Designing an antibody Fv against a ThiS family protein

The target is a ThiS family protein from Alphaproteobacteria, possibly a single domain of the full protein. Its sequence is: MVEVHLWSGLRSLAGGCEVVSVEARDTGEMLRALVRAHPELQAPIDAGVSVAIDGRVIASGLTEPIPEGAEVYLMQRLRGG

The binder is an antibody Fv, and its starting VH and VL sequences are: VH: QVQLKESGPGLVAPSQSLSITCTVSGFSLTTRLINWVRQPPGKGLEWLGMIRGSGSASYNSALKSRLSISKDNSKSQVFLKMNSLHTDDTARYYCARNYHLALDYWGQGTTLTVSS VL: DIQMTQSPASLSASVGETVTITCRASGNIYDILAWYQQKQGKSPQLLVYYADSLEDGVPSRFSGSGSGTQYSLKINSLQPEDFGSYYCQHGYEMPWTFGGGTKLEIK

Computed backbone of the complex, before any changes:
């Protein structure tokens, strides 16, 4: 079970939830589970989101492992400089 | 209600060790990261490190050889230990909770004075 | 390490004025930037995270902006309770670092 903290700009698409709990072992599973729980998250996820796990920003990819009990943040897409 | 409170020795001699306890309430240490930050008198803020829900810690590399962060989840306590103190370690020490890679709740801080 | 350069170091303004404080990062921090207010003798308080997201309970006269390496905190219609020190902080990579601070004095 992973508790995913949503940036304020995403919360309305998840029924106003600040935190969504999902079963996931990696970032790809997490994103798919978030959409299953809250289908309106599909659009921002398709447009691109960023993930932080346990205080570290994750560069890219859908295979980053999520340790049990990790503190996970779903944020808007990182913008280039 | 989220609260953090630091407690420490106040005054310590050089070359000795520091131990500061952060007691938290209103959330679980098993799922939230705690950070340590210090502020020398009249100066800015310095990040010292963090501890994760898993118990693994990361440290500011400038201080890593002297720092240890640990916790006791059942007591809702996080511990900062620092060895080989010198007068430059005089500061107010804070614990603070991670929120979107920022610090949303801070303790009141505890002052450490390192004086011979 | 990414260093944060904050300016100005001190600033005086009258109640009702608008002020802007800036931070420059030595490398791209991808909007992973926070702003804090610290009143004399008190702990810092989070104002803004993720460059422009206002923390709950913070008055709407505070706003954050910027991207890449350049970020700003704006305070509209300055109030007497806004005096104190302000710090920026990045959380993009470890170590997290803070700007040097801005002391805001109300005339």
């Amino acid at each position: 079970m992973v508790e995913v903290h949503l940036w304020s700009g995403l919360r309305s698409l998840a029924g106003g939830c600040e935190v969504v709990s999902v079963e996931a072992r990696d970032t790809g599973e997490m994103l798919r589970a978030l959409v299953r729980a809250h289908p309106e998250l599909q659009a921002p996820i398709d447009a691109g989101v960023s993930v932080a796990i346990d205080g570290r920003v994750i560069a890219s990819g859908l295979t980053e492992p999520i340790p049990e009990g990790a503190e996970v943040y779903l944020m808007q897409r990182l913008r280039g400089g | 209600q989220v609260q953090l409170k630091e407690s420490g020795p106040g005054l310590v001699a050089p070359s000795q060790s520091l131990s500061i306890t952060c007691t938290v309430s209103g959330f679980s240490l098993t799922t939230r990261l705690i950070n340590w930050v210090r502020q020398p008198p009249g100066k800015g803020l310095e990040w010292l490190g963090m501890i994760r829900g898993s118990g693994s810690a990361s440290y500011n590399s400038a201080l890593k050889s002297r720092l240890s962060i640990s916790k006791d989840n059942s007591k809702s306590q996080v511990f900062l230990k620092m060895n080989s103190l010198h007068t430059d370690d005089t500061a107010r020490y804070y614990c603070a909770r991670n929120y979107h890679l920022a610090l949303d709740y801070w303790g009141q801080g505890t002052t450490l004075t390192v004086s011979s | 390490d990414i260093q944060m350069t904050q300016s100005p170091a001190s600033l005086s303004a009258s109640v009702g004025e608008t002020v802007t404080i800036t931070c420059r990062a030595s490398g791209n921090i991808y909007d992973i930037l926070a702003w804090y207010q610290q009143k004399q003798g008190k702990s810092p308080q989070l104002l803004v995270y993720y460059a422009d997201s206002l923390e709950d309970g913070v008055p709407s006269r505070f706003s954050g902006s910027g991207s890449g390496t350049q970020y700003s905190l704006k305070i509209n219609s300055l109030q007497p309770e806004d005096f104190g020190s302000y710090y920026c902080q990045h959380g993009y990579e470890m170590p997290w670092t803070f700007g040097g601070g801005t002391k805001l004095e109300i005339k």

The site spans target strand residues H5, A52, Y73 and M75, neighboring loop residues including W7, D54 to V57, E71, Q76 and L78, and R11 on a helix. Numbering runs sequentially along each chain and follows no antibody scheme. Every structure and binding outcome here is a computer prediction, with nothing measured. Each step is compared with the template, meaning the best design so far.

1. Could VL Y30L with VL Y92W boost binding to the target? No, predicted binding falls sharply. In the template, Y30 in CDR-L1 rests against target L78, and Y92 in CDR-L3 against target V57. The mutations shrink one ring to a branched chain and enlarge the other, and the variant cannot be placed reliably on the target. Either could be responsible, and the starting design remains the template.

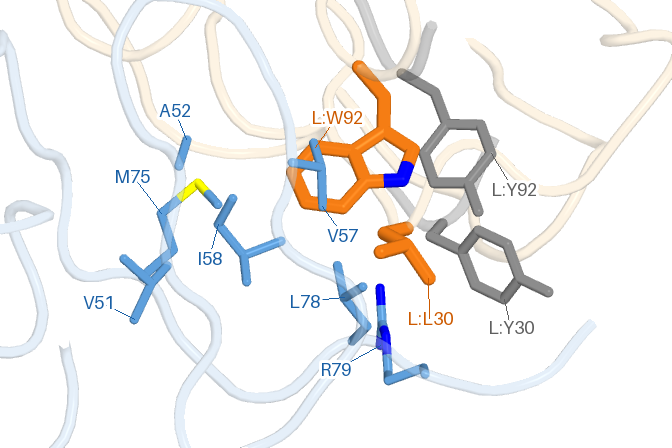
VL Y30L and Y92W are laid onto the template's pose near target V57, M75 and L78, with old side chains gray, new ones orange and target residues blue. In every panel, a dashed line is a polar contact in that particular model; the text counts only contacts that most of the models share.

2. What's the likely effect of VH Y99W with VL Y30L? Likely no real change in binding. In CDR-H3, tryptophan gives up the tyrosine's hydrogen bond to target R11 and lies against target Y73 instead. VL L30 leaves target L78 and only grazes R77, while new packing appears elsewhere on target W7, V57 and M75. Gains and losses may cancel, and neither mutation is kept. Since Y30L is tolerated here, suspicion for step 1 shifts toward Y92W or that particular pairing.

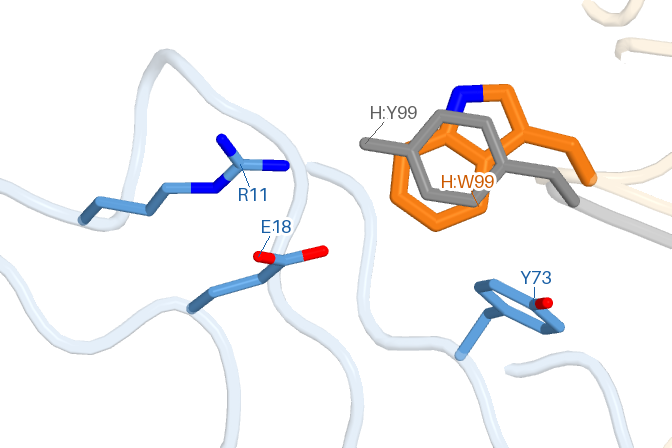
VH Y99W is shown with target R11, E18 and Y73.

3. What's the binding verdict on VH Y99A? Favorable: stronger predicted binding. Alanine cannot hydrogen bond to target R11 and makes only faint contact with target Y73. VL I32 gains packing on target V57, but VL Y50 and S53 lose their hydrogen bonds to the target's Q76 backbone and W7. These contacts do not explain the gain, although a small side chain may let CDR-H3 settle more easily. Y99A enters the template.

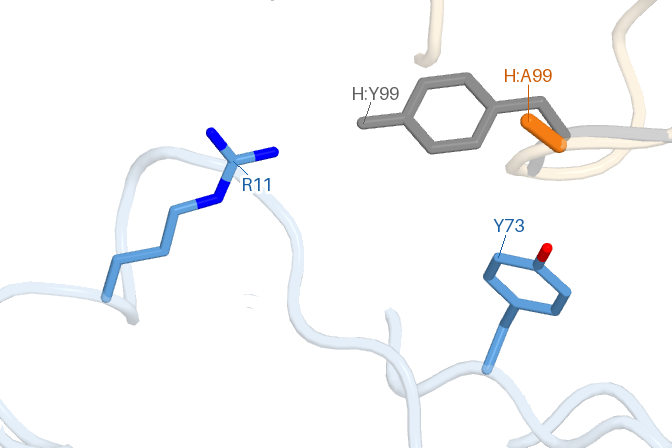
VH Y99A is shown with target R11 and Y73.

4. Suppose VH R32K and VH N98K were present. Would the Fv become a poorer binder? Yes, a far poorer one in the prediction, with no dependable binding arrangement. In the template, R32 in CDR-H1 forms a salt bridge with target E71 and a hydrogen bond to target Y73, while N98 in CDR-H3 also hydrogen bonds to E71. Lysine is positive but lacks arginine's flat, branched array of donors, and it is longer than asparagine. This patch probably needs precise geometry as well as opposite charge, though the two mutations cannot be separated. Both are dropped.

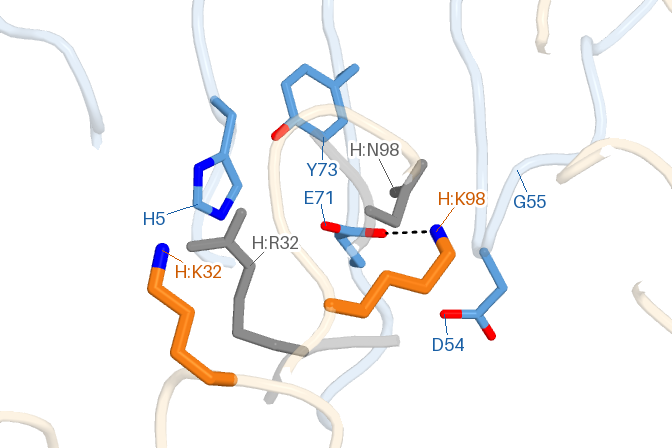
VH R32K and N98K are shown with target H5, E71 and Y73.

5. Could VH H100F with VL D31N boost binding? Yes, it likely does. H100 in CDR-H3 sits against target W7 and Y73, and phenylalanine extends that contact to target H5, L6 and M75. A larger, nonpolar ring plausibly suits this mostly aromatic and hydrophobic surface. In CDR-L1, D31 lies against target L78, whereas N31 merely brushes R79. VL Y49 also gains packing on target W7, and VL Y50 regains its bond to the target's Q76 backbone. This step cannot divide the credit, and both mutations are kept.

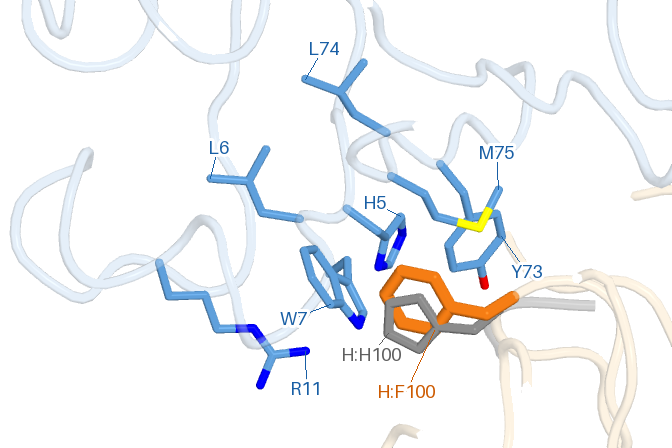
VH H100F is shown with target H5, L6, W7, Y73 and M75.

6. What's the likely effect of VH R52L with VH L101T? Likely a large loss in binding, and the predicted complex becomes unreliable. R52 in CDR-H2 lies against target D54 and hydrogen bonds to its backbone, which a leucine side chain cannot do. L101 in CDR-H3 covers target A52 and G55, and the shorter, more polar threonine may leave these small residues poorly covered. Either change could matter, and the template stays.

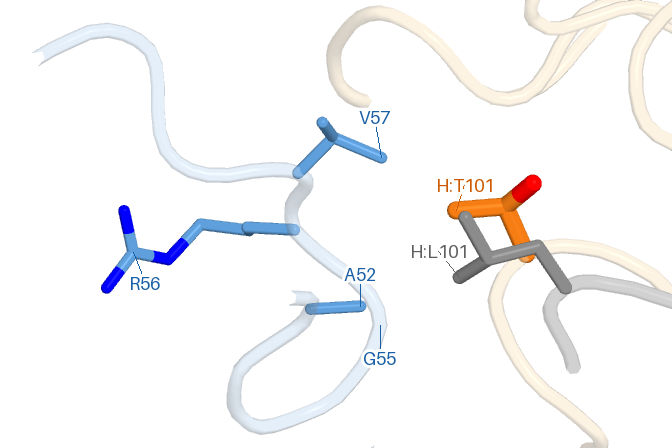
VH L101T is shown with target A52, G55, R56 and V57.

7. What's the binding verdict on VL S53N? Indifferent: no real change is predicted. Serine in CDR-L2 hydrogen bonds to target W7. Asparagine keeps that bond, packs against W7 and adds a bond to target S8, while VL N31 picks up target L78. However, VL Y49 loses its packing on W7, so the new contacts may largely replace an old one. S53 is retained.

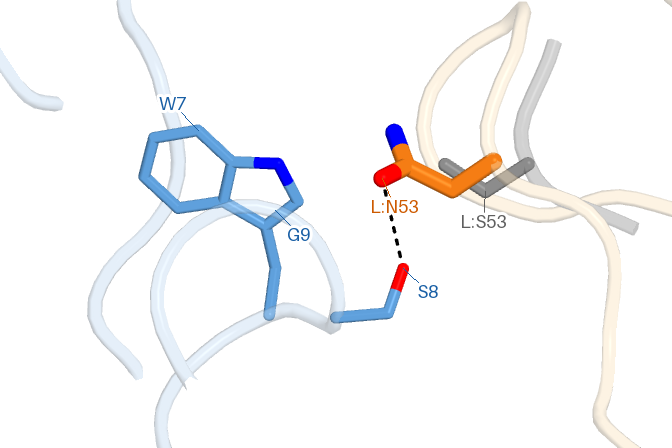
VL S53N is shown with target W7, S8 and G9.

8. Suppose VH R32Y and VH L101I were present. Would the Fv become a poorer binder? Yes, predicted binding is much weaker, and no trustworthy pose emerges. Tyrosine cannot reproduce R32's salt bridge to target E71. Isoleucine is as hydrophobic as leucine but branches closer to the backbone, which may fit poorly over target A52 and G55. Each position has now figured in two large losses, always with a second mutation, so neither is convicted alone. The template is unchanged.

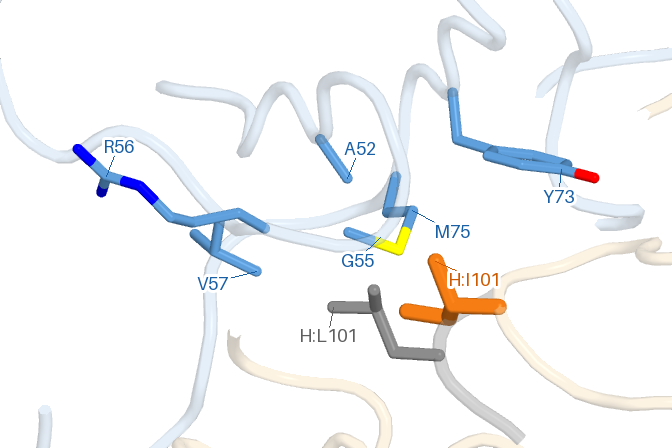
VH L101I is shown with target A52, G55, Y73 and M75.

9. Could VL D52N boost binding? Yes, it likely does. Aspartate in CDR-L2 forms a salt bridge with target R79, whereas the neutral asparagine only skims target W7 and L78. The contacts offer no clear explanation. An exposed salt bridge can be worth little, and an amide may be easier to accommodate near those nonpolar side chains. D52N joins the template.

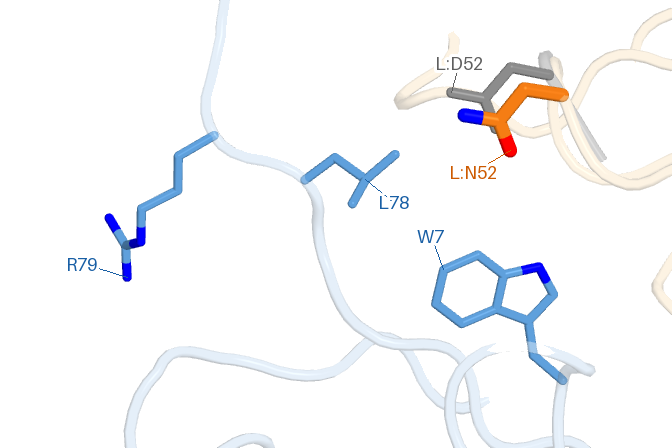
VL D52N is shown with target W7, L78 and R79.

10. What's the likely effect of VH F100H? Likely a loss in binding. Restoring histidine preserves contact with target W7 and Y73 but gives up H5, L6 and M75, and VH N98 loses a backbone hydrogen bond to target Y73. This single mutation isolates the value of phenylalanine, whose broader nonpolar contact probably contributed in step 5. F100 stays.

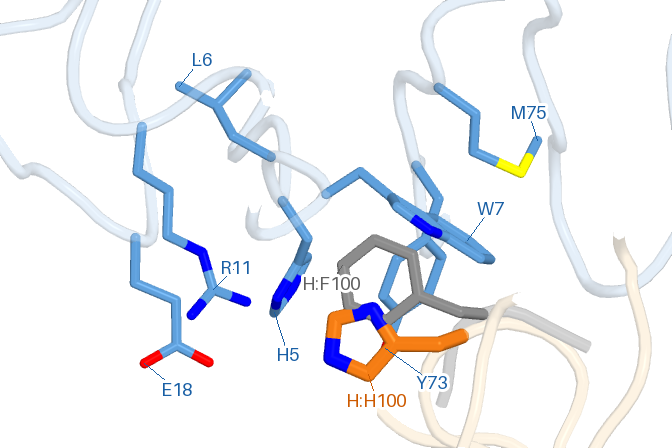
VH F100H is shown with target H5, L6, W7, Y73 and M75.

11. What's the binding verdict on VH R52V? Unfavorable: weaker predicted binding. Valine still touches target D54 and removes the positive charge close to target R56, but it loses the hydrogen bond to the D54 backbone. Arginine's reach and bonding seem to outweigh any repulsion, which also fits the result with leucine in step 6. R52 stays.

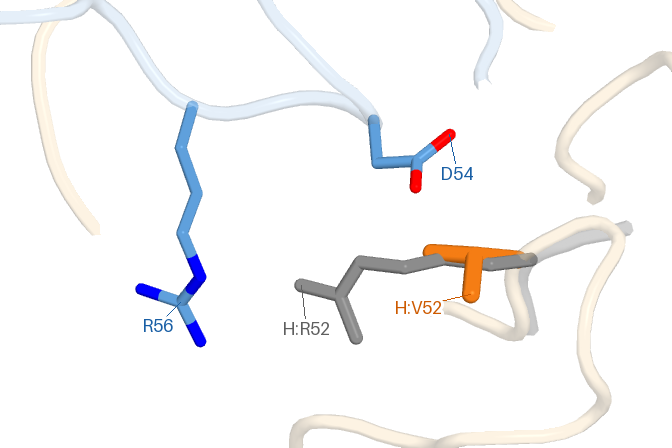
VH R52V is shown with target D54 and R56.

12. Suppose VL N28E and VL Y50E were present. Would the Fv become a poorer binder? No, it is predicted to be a better one. N28 in CDR-L1 has no stable contact, and E28 just reaches the target's terminal G80 and G81. In CDR-L2, E50 gives up the tyrosine's contact with target W7 but keeps the packing on M75 and Q76 and the bond to Q76's backbone. Elsewhere, VH L101 reaches target M75, framework residue VL Y49 bonds to the target's S8 backbone, and VL D56 forms a salt bridge with target R11. VH M50 loses target G55, and VL S53 loses its bond to W7. The gain may come from this resettling, or from added negative charge near the target's arginine-bearing tail. Both mutations are kept, with the credit undivided.

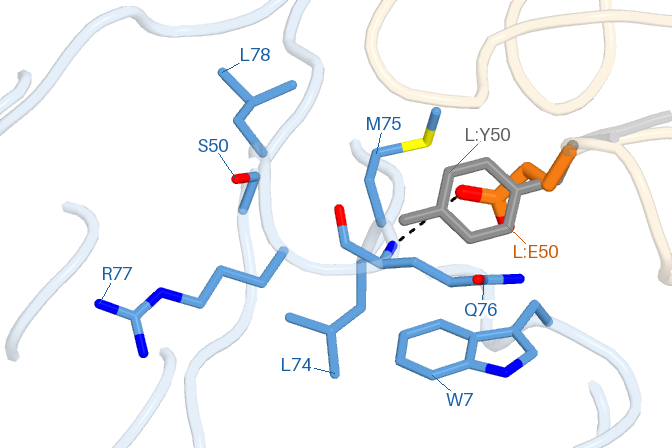
VL Y50E is shown with target W7, M75, Q76 and R77.

13. Could VL Y30K with VL N31R boost binding? No, it likely reduces it. Y30 now has only a glancing contact with target L78, and N31 has no persistent partner. K30 lies against target L78 and R79, R31 grazes Q76 and R79, and VL I32 and S53 gain contacts with target L78 and Q76, respectively. Despite the extra contact, placing positive side chains beside target R79 probably brings repulsion. Neither mutation is kept.

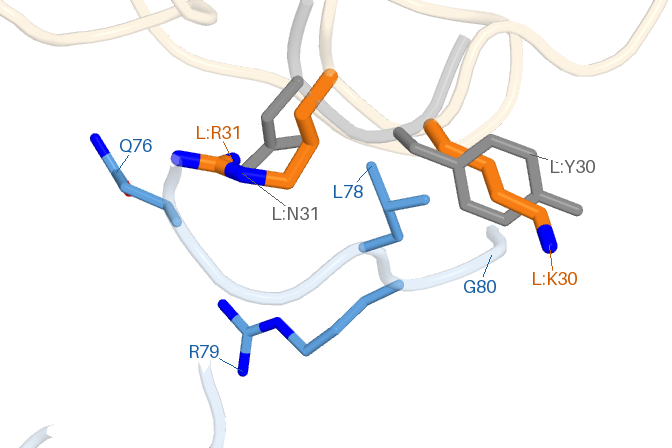
VL Y30K and N31R are shown with target Q76, L78 and R79.

14. What's the likely effect of VH L33A with VH S58A? Likely a steep loss in binding, with the Fv's placement left uncertain. L33 in CDR-H1 leans on target D54 and makes a backbone hydrogen bond to target E71, while S58 in CDR-H2 hydrogen bonds to target R56. Alanine removes most of the first side chain and the hydroxyl of the second, probably loosening the hold on the target's D54 to R56 loop. Their separate costs are unknown, and the template stays.

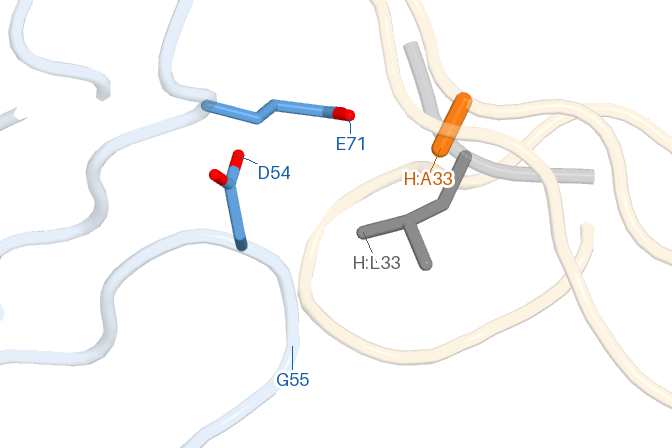
VH L33A is shown with target D54, G55 and E71.

15. What's the binding verdict on VH F100H in the updated template? Unfavorable: predicted binding weakens again. Of phenylalanine's partners, histidine now keeps only target Y73, and VH N98 again loses its backbone bond to that residue. New packing of VL I32 on target L78 apparently does not compensate. The preference for phenylalanine holds in both backgrounds, and F100 stays.

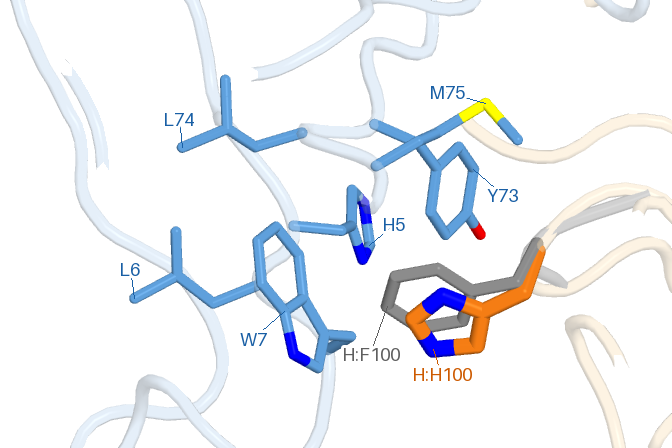
VH F100H is shown with target H5, L6, W7, Y73 and M75.

The best design is the template from step 12, carrying VH Y99A and H100F and VL N28E, D31N, Y50E and D52N. It is predicted to bind far better than the starting design, with a confidently modelled interface. Its sequences are: VH: QVQLKESGPGLVAPSQSLSITCTVSGFSLTTRLINWVRQPPGKGLEWLGMIRGSGSASYNSALKSRLSISKDNSKSQVFLKMNSLHTDDTARYYCARNAFLALDYWGQGTTLTVSS VL: DIQMTQSPASLSASVGETVTITCRASGEIYNILAWYQQKQGKSPQLLVYEANSLEDGVPSRFSGSGSGTQYSLKINSLQPEDFGSYYCQHGYEMPWTFGGGTKLEIK

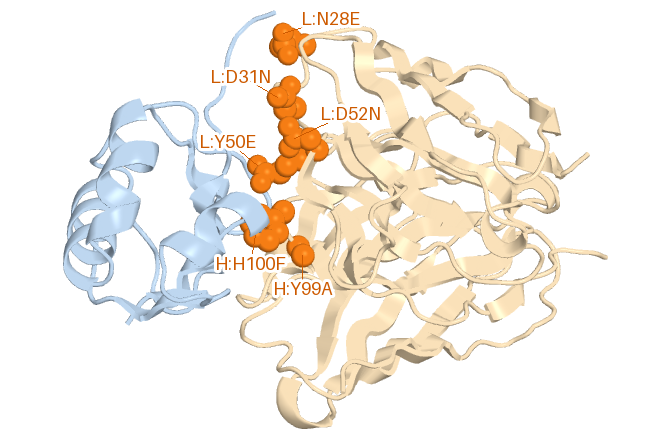
The final complex shows the target in pale blue, the binder in pale orange and side chains that differ from the start as orange spheres.

The predictions favor a nonpolar ring at VH 100, where phenylalanine spans target H5, L6, W7, Y73 and M75, with a small alanine beside it at VH 99. They also favor arginine at VH 52, bonding to the target's D54 backbone. Paired mutations suggest preserving VH R32 and N98 against target E71 and Y73, VH L33 against D54, VH S58 against R56, and VH L101 over A52, G55 and M75.

On VL, the favored design has hydrophobic I32 on target V57 and M75, Y49 on W7, polar E50 and N52 bonding to Q76, and acidic D56 paired with R11. The predictions argue against histidine at VH 100, aliphatic replacements for VH R52, paired lysines around target E71 and added positive charge near target R79, with some caution about tryptophan at VL 92. Nor do they reward every polar contact, since giving up VH Y99's hydrogen bond and VL D52's salt bridge each improves predicted binding.